# Designing an antibody Fv against a Flavobacterium DUF721 protein

The target is a DUF721 domain-containing protein from an unclassified Flavobacterium.

Target sequence: MKRFNDDYSISDVMKEFIKTSNLEKGLNEVQVKELWGSLMGPTIANYTTQIDFHRNILYVALNSAVLKQELLLGKQKIIDLFNKELGKELVKDLIFR

Starting Fv, with each chain numbered sequentially: VH: EVHLQQSGPELVKPGASVKMSCKTSGYTFDRYELHWMKQSHGKSLEWIGGINPLFNLITYNQKFKVRATLTVGRSSSTAYMDLRSLTSEDSAVYYCVRPGDTVTGSLMVWGAGTTVTVSS VL: DIVLTQSPGSLTVSLGQRATISCRASESLGGNGYRYLHWYQQKPGQSPKLLIYRISNLAFGIPARFNGSGSGTDFALTINPVEADDVATYFCQQFHLDSITFGGGTKLEIK

A model of the two together, with the target as the first chain:
Amino acid sequence: MKRFNDDYSISDVMKEFIKTSNLEKGLNEVQVKELWGSLMGPTIANYTTQIDFHRNILYVALNSAVLKQELLLGKQKIIDLFNKELGKELVKDLIFR
Amino acid sequence: EVHLQQSGPELVKPGASVKMSCKTSGYTFDRYELHWMKQSHGKSLEWIGGINPLFNLITYNQKFKVRATLTVGRSSSTAYMDLRSLTSEDSAVYYCVRPGDTVTGSLMVWGAGTTVTVSS
Amino acid sequence: DIVLTQSPGSLTVSLGQRATISCRASESLGGNGYRYLHWYQQKPGQSPKLLIYRISNLAFGIPARFNGSGSGTDFALTINPVEADDVATYFCQQFHLDSITFGGGTKLEIK
């Protein structure tokens, strides 16, 4: 119904671009990093040391073993969140390194 | 409109506990972290802790970890902070805060604050 | 934790002049993609208000006379020209790992 600027971040334009782009080529590192930070929040983003998307698999490195274990328990929730935001079932798996 | 409605002022005695609330509206509760800040009169802000409601991931400033407890009521879109063993040093305004850009950690949406006064 | 050191603690300027507020971080910021410095304005009796995010970007509705700059460990907020509405305390803030820290604040006054 109503759009607020405080519901938008600098990544909101990127999310709309991703939704409307030809994703057959996948996501580049910038797009993946932005979407990860936007969906997971600043705490998880700050612990993230590397993130890549390759052949429909999201690869994430974290510098906290405890956080990695917690996120593994929610793996499918994360995949569903990404695909909902992308508007299609692009992410097939999520691997923590 | 994104809004953070904080509970009213508290006047308490030393040694008591206080539990304050932050009712959110205008956004999807579990898509953003919520953080709590303390500001003593005329001073800067201190971070107390934060919660990611989606994963129930809770982080604390070590200074407050022993005395503070953060919780959420997901069905009511409400965050809570319980602060225990209060002293006069805890007299302050306490803010709940939501980040705007979750990548950068900027703090865009602030509640009006809950004033806690600890007096004997 | 990253310590943010603001200077000066207070600043008095004339209307129409430039005010510059410094924030120095104990570690380098802004180089790793997620670690940024932000600025807030707080008037008496009010909550802080986001002014500048990601070092130099104006928050929604903030006039262009506010400018953020810097890199590494040294950052500045510049107000030019200073107007009467700018009387407030200004804070820098960072978010690194699961730690949020603020500078000590700079009180701006108009003479």

All structures and binding effects described here come from computer prediction, with none measured in a laboratory.

## Round 1

Problem: Heavy Gly105 only grazes target Pro42. What follows from swapping Gly105 to Glu?

Solution: The variant is predicted to bind more tightly and becomes the baseline. Glu105 rests against target Phe4, and the pose shifts so that heavy Arg31 and Asp101 hydrogen-bond to target Ser38. These bonds may outweigh the contacts lost with target Ser9, Gly37 and Tyr47.

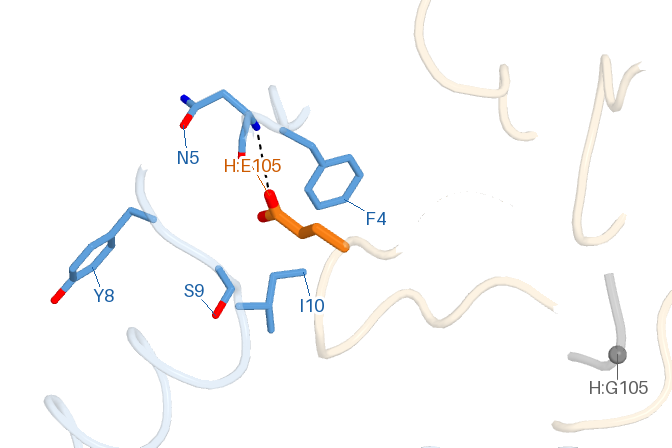
Heavy Gly105 to Glu near target Phe4, Asn5 and Tyr8, with the old side chain gray (overlaid on the new pose), the new one orange and target residues blue. Each close-up shows one of several predicted models, with close polar atoms joined by dashes; a bond that most other predictions lack is treated as absent in the text.

## Round 2

Problem: Light Gly33 brushes target Lys33, while light Phe60 has no lasting contact. How do Gly33 to Leu and Phe60 to Trp fare together?

Solution: The predicted effect is positive, and both swaps are kept. Leu33 lies against target Lys33 and Thr48, its backbone hydrogen-bonding to the lysine, while Trp60 just reaches target Arg3. In the shifted pose, light Tyr34 gains target Gly37 and light Tyr36 gains target Pro42, though other contacts lapse. Covering more surface probably helps, but neither swap is isolated.

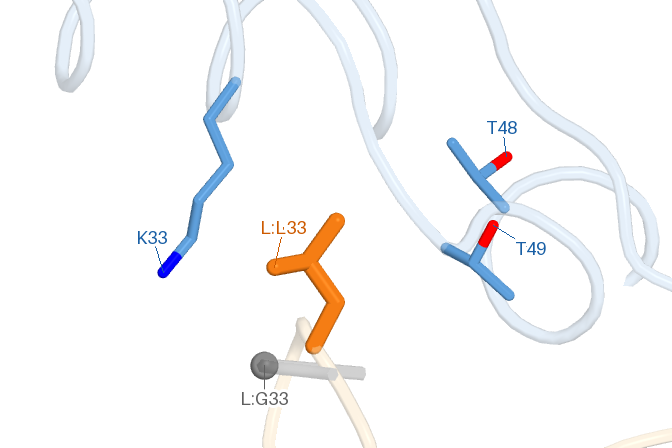
Light Gly33 to Leu beside target Lys33, Thr48 and Thr49.

## Round 3

Problem: Heavy Glu33 covers target Gly41, Pro42 and Thr43, hydrogen-bonding to the threonine's backbone and side chain. Heavy Asn52 bonds to the target Met40 backbone, and heavy Leu107 has no steady partner. What do Glu33 to Arg, Asn52 to Gln and Leu107 to Asp do?

Solution: By the model, this variant is far less likely to bind, so the baseline stands. No reliable pose emerges. Glu33 meets the start of a target helix, where exposed backbone NH groups favor an acid, so arginine is a plausible culprit.

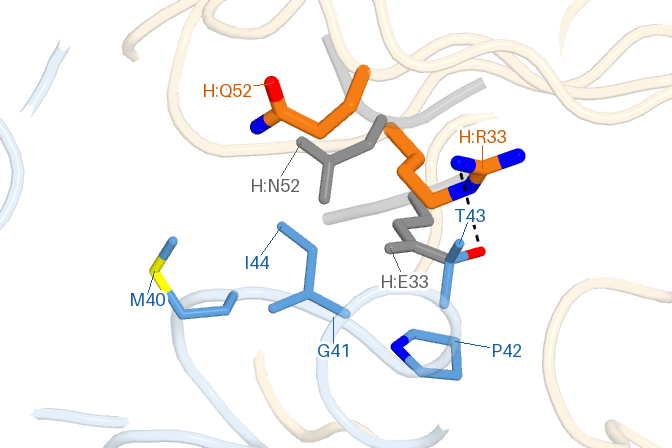
Heavy Glu33 to Arg and Asn52 to Gln by target Met40 through Ile44.

## Round 4

Problem: Heavy Leu54 bonds through its backbone to target Lys77, heavy Thr102 hydrogen-bonds to target Glu34, and light Phe95 sits on target Pro42, Thr43 and Asn46. What comes of Leu54 to Glu, Thr102 to Ile and Phe95 to Trp?

Solution: Tighter binding is predicted, and all three enter the baseline. Glu54 keeps the backbone bond and adds packing and a salt bridge with Lys77. Trp95 covers the same residues with a larger ring, while Ile102 loses contact. The charge pair, the broader ring or both may explain the gain.

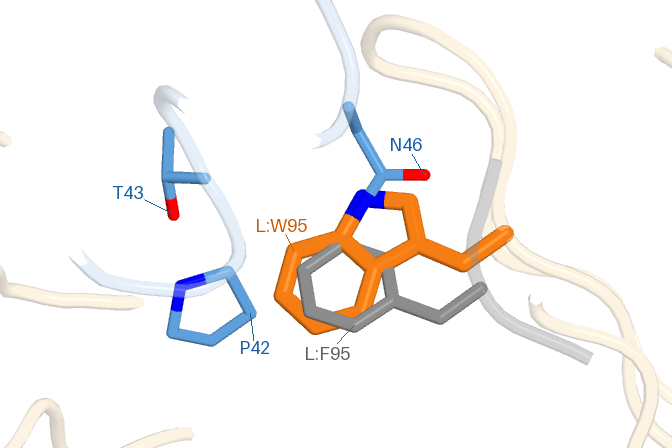
Light Phe95 to Trp against target Pro42, Thr43 and Asn46.

## Round 5

Problem: Heavy Thr28 makes no regular contact with the target. Does Thr28 to Asp matter?

Solution: Predicted binding is essentially unchanged, and the baseline stays. Asp28 also finds no partner, which probably explains the indifference, although light Trp60 slips off target Met1.

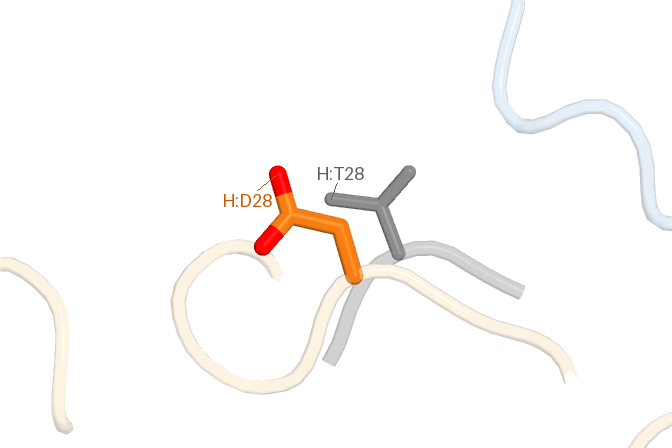
Heavy Thr28 to Asp, with no target residue near enough to draw.

## Round 6

Problem: Light Tyr34 hydrogen-bonds to the backbone of target Lys33 and Gly37 and lies against both and Ala45. Light Leu97 shares a backbone-to-backbone bond with target Asn46 and touches target Tyr47 and Asn63. What about Tyr34 to Arg with Leu97 to Thr?

Solution: The pair is predicted to bind more weakly and is dropped. Arg34 holds no steady contact, and Thr97 retains only Tyr47. Arginine may be poorly placed beside the positive Lys33, and threonine may lack leucine's reach.

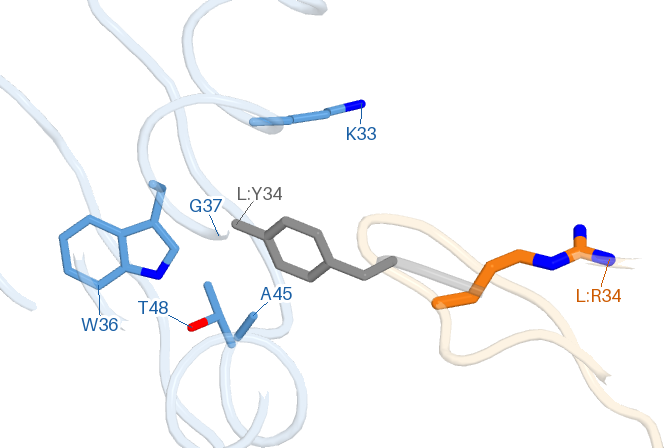
Light Tyr34 to Arg near target Lys33, Gly37 and Ala45.

## Round 7

Problem: Heavy Glu54 pairs with target Lys77, light Tyr36 rests on target Pro42 and Asn46, and light Asp98 skims target Tyr47. How does the model judge Glu54 to His, Tyr36 to Leu and Asp98 to Val?

Solution: The predicted effect is strongly negative, leaving the baseline in place. His54 touches Lys77 and target Leu81 without a salt bridge, and Val98 leans on Tyr47. Leu36 loses contact, and light Tyr34 loses its bond to target Gly37. The missing aromatic ring may matter, though the blame cannot be divided.

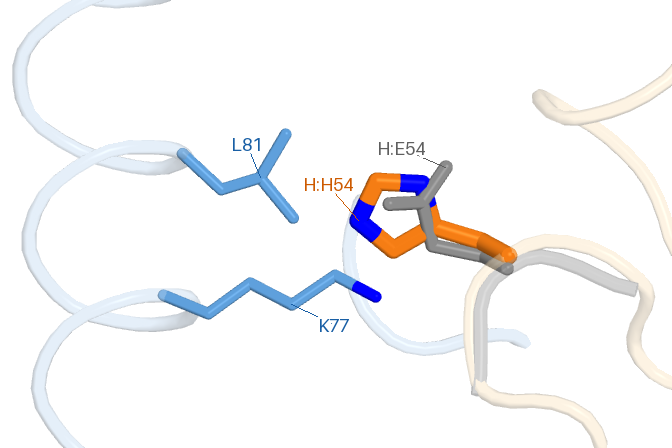
Heavy Glu54 to His beside target Lys77 and Leu81.

## Round 8

Problem: Heavy Leu57 nestles against target Thr43 and Ile44, while heavy Met108 lacks a stable contact. What results from Leu57 to Ile and Met108 to Asp?

Solution: This variant is less likely to bind, by the model, and is set aside. Ile57 trades Thr43 for target Leu67, and Asp108 grazes target Phe4. The pose moves and heavy Asp101 lets go of target Ser38, a loss that new contacts elsewhere apparently fail to repay.

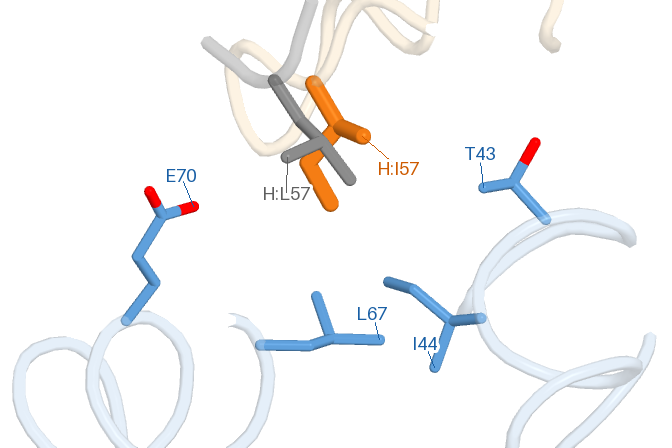
Heavy Leu57 to Ile among target Thr43, Ile44 and Leu67.

## Round 9

Problem: Heavy Glu54 holds target Lys77, heavy Phe55 fits against target Met40, Ile44, Lys77 and Ile78, and heavy Leu107 brushes target Arg3. What happens with Glu54 to Val, Phe55 to Tyr and Leu107 to Asp?

Solution: Predicted binding weakens, so none is kept. The pose shifts, Val54 loses both the salt bridge and the backbone bond, and Asp107 has no partner. Tyr55 exchanges Lys77 for target Leu71, and its hydroxyl may be unwelcome in this greasy patch.

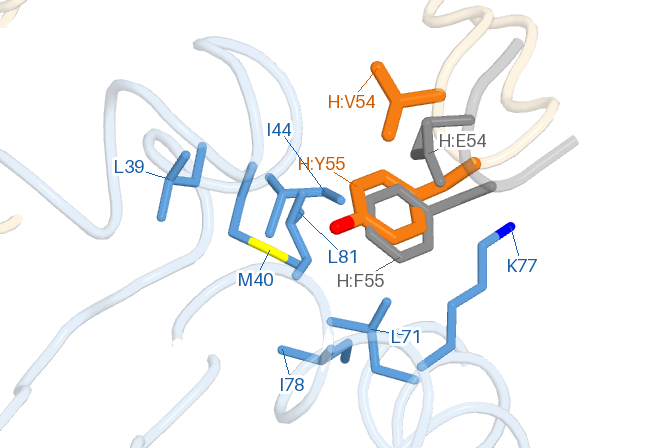
Heavy Phe55 to Tyr and Glu54 to Val near target Met40, Ile44, Leu71, Lys77 and Ile78.

## Round 10

Problem: Light Arg54 forms a salt bridge with target Glu34, close to the like-charged target Lys33. Light Leu97 engages target Asn46, Tyr47 and Asn63, and light Asp98 skims Tyr47. What is the effect of Arg54 to Lys, Leu97 to Ile and Asp98 to Ile?

Solution: The model predicts much weaker binding, and the baseline holds. In a shifted pose, Lys54 and Ile98 have no steady contacts, and Ile97 keeps only Tyr47. Even swaps that preserve charge or hydrophobicity seem to disturb the geometry here.

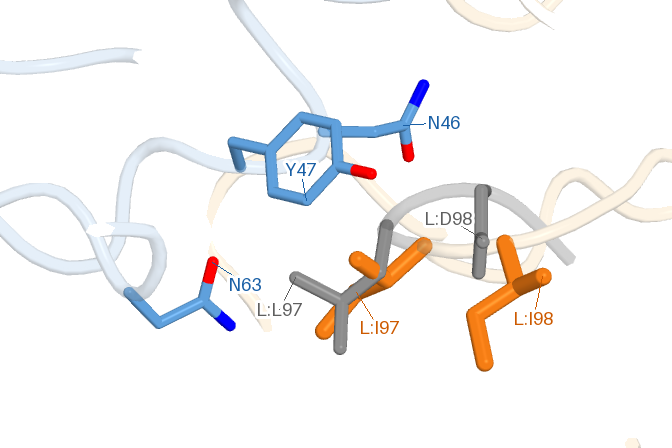
Light Leu97 to Ile and Asp98 to Ile near target Asn46, Tyr47 and Asn63.

## Round 11

Problem: Heavy Arg31 and Asp101 both hydrogen-bond to target Ser38. Where do Arg31 to Ile and Asp101 to Gln lead?

Solution: The predicted effect is large and negative, and both are discarded. The new side chains settle on target Ile10, leaving only a backbone bond from Gln101 to Ser38. As the pose shifts, heavy Glu54 also loses its salt bridge. The polar grip on Ser38 probably helps position the heavy chain.

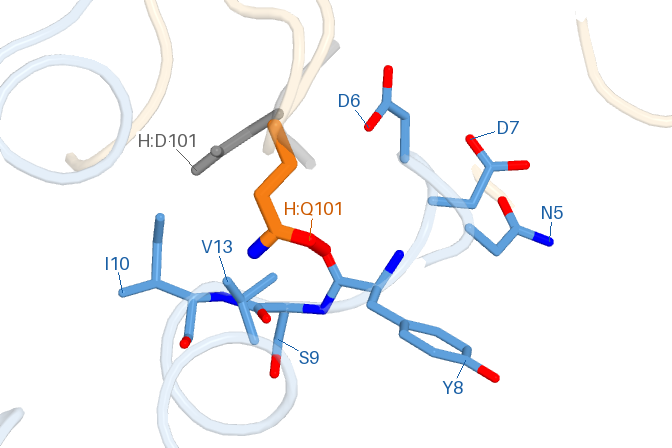
Heavy Asp101 to Gln near target Asn5 through Ile10.

## Round 12

Problem: Heavy Glu33 bonds to target Thr43, heavy Leu57 contacts Thr43 and target Ile44, and light Tyr36 covers target Pro42 and Asn46. How do Glu33 to Asn, Leu57 to Val and Tyr36 to Val perform?

Solution: Binding becomes far less likely, by the model, and the baseline is retained. The complex has no dependable pose. All three side chains shrink around the same target helix, plausibly removing several supports at once.

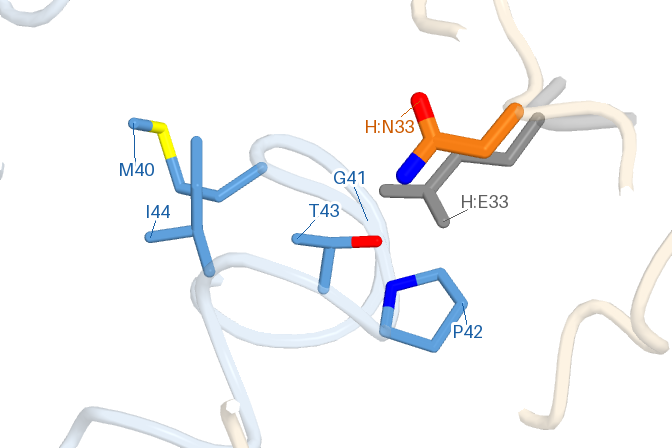
Heavy Glu33 to Asn, overlaid on the baseline pose, by target Gly41, Pro42 and Thr43.

## Round 13

Problem: Heavy Glu33 and light Trp95 both touch target Pro42 and Thr43. What do Glu33 to Leu and Trp95 to Leu bring?

Solution: The variant is predicted to bind far more weakly and is not adopted. Its placement is uncertain. Leucine offers neither glutamate's hydrogen bonds nor tryptophan's broad face, and either loss could be responsible.

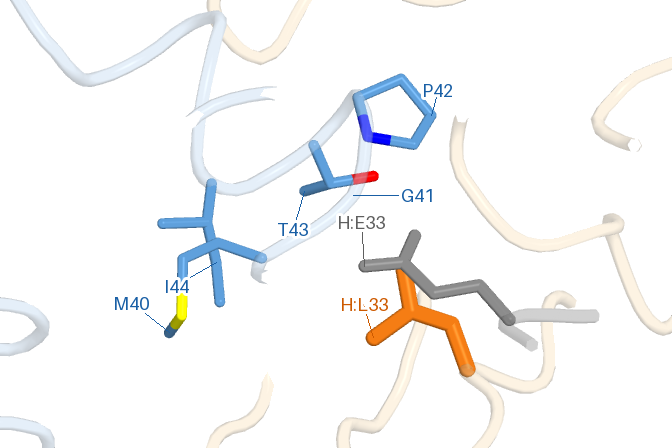
Heavy Glu33 to Leu by target Gly41, Pro42 and Thr43.

## Round 14

Problem: Heavy Glu54 has its salt bridge and backbone bond to target Lys77, and light Asn32 just reaches target Asn46. What follows from Glu54 to Leu with Asn32 to Asp?

Solution: The prediction hardly moves, so the baseline remains. Leu54 keeps only the backbone bond, and Asp32 has no steady contact. The salt bridge thus looks dispensable, although new packing by heavy Val103 and light Leu33 may mask its loss.

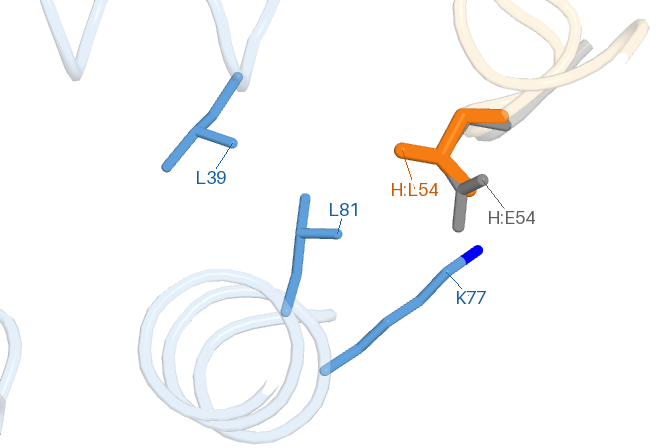
Heavy Glu54 to Leu near target Leu39, Lys77 and Leu81.

## Round 15

Problem: Heavy Leu57 lies against target Thr43 and Ile44. What does Leu57 to Arg do alone?

Solution: The model finds binding much less likely, and leucine stays. No trustworthy pose is found. A long, charged side chain probably cannot be accommodated beside the hydrophobic target residues Ile44 and Leu67.

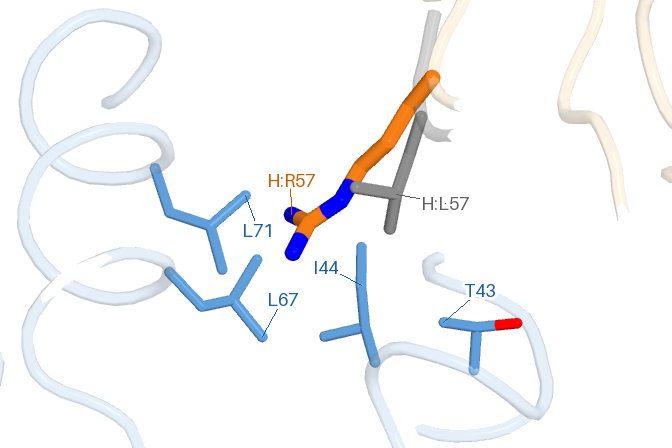
Heavy Leu57 to Arg, overlaid on the baseline pose, among target Thr43, Ile44, Leu67 and Leu71.

## Round 16

Problem: Heavy Arg31 bonds to target Ser38, heavy Ser106 grazes target Arg3, and light Leu97 engages target Asn46, Tyr47 and Asn63. What comes of Arg31 to Ser, Ser106 to His and Leu97 to Ile?

Solution: Much weaker binding is predicted, and the swaps are rejected. The pose shifts, Ser31 and His106 hold no contacts, and Ile97 again keeps only Tyr47. Serine is probably too short to replace arginine, and branching near the backbone may hinder position 97.

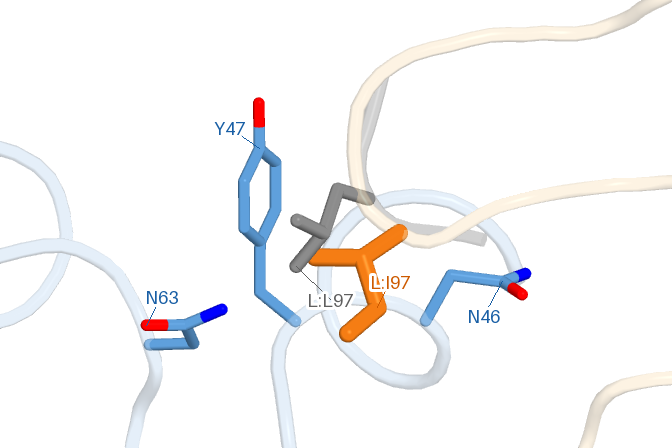
Light Leu97 to Ile near target Asn46, Tyr47 and Asn63.

## What this target wants from a binder

The best design is the baseline from round 4, predicted to bind far more tightly than the start, with a confidently modelled interface. It carries heavy Glu54, Ile102 and Glu105 and light Leu33, Trp60 and Trp95.

Final sequence: VH: EVHLQQSGPELVKPGASVKMSCKTSGYTFDRYELHWMKQSHGKSLEWIGGINPEFNLITYNQKFKVRATLTVGRSSSTAYMDLRSLTSEDSAVYYCVRPGDIVTESLMVWGAGTTVTVSS VL: DIVLTQSPGSLTVSLGQRATISCRASESLGGNLYRYLHWYQQKPGQSPKLLIYRISNLAWGIPARFNGSGSGTDFALTINPVEADDVATYFCQQWHLDSITFGGGTKLEIK

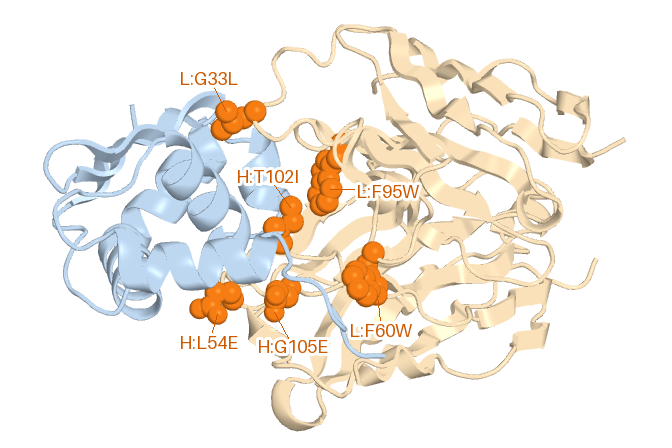
The whole final complex, with the target pale blue, the binder pale orange and side chains that differ from the start as orange spheres.

The predictions favor a close fit around target Pro42 through Tyr47. Heavy Glu33 supplies an acid at the helix start, light Trp95 and Tyr36 supply aromatic faces, and light Leu97 reaches target Asn46 and Tyr47. Heavy Phe55 and Leu57 provide nonpolar cover for target Ile44.

On the neighboring helix, they favor hydrogen bonds from heavy Arg31 and Asp101 to target Ser38, light Tyr34 against target Lys33 and Gly37, and light Arg54 paired with target Glu34. Heavy position 54 appears to accept glutamate or leucine.

The predictions argue against arginine at heavy 57, replacing heavy Glu33 or Arg31, trading away the light-chain aromatics, and placing isoleucine or threonine at light 97. Of these, only the arginine was tested alone, so the rest are inferences from combined swaps.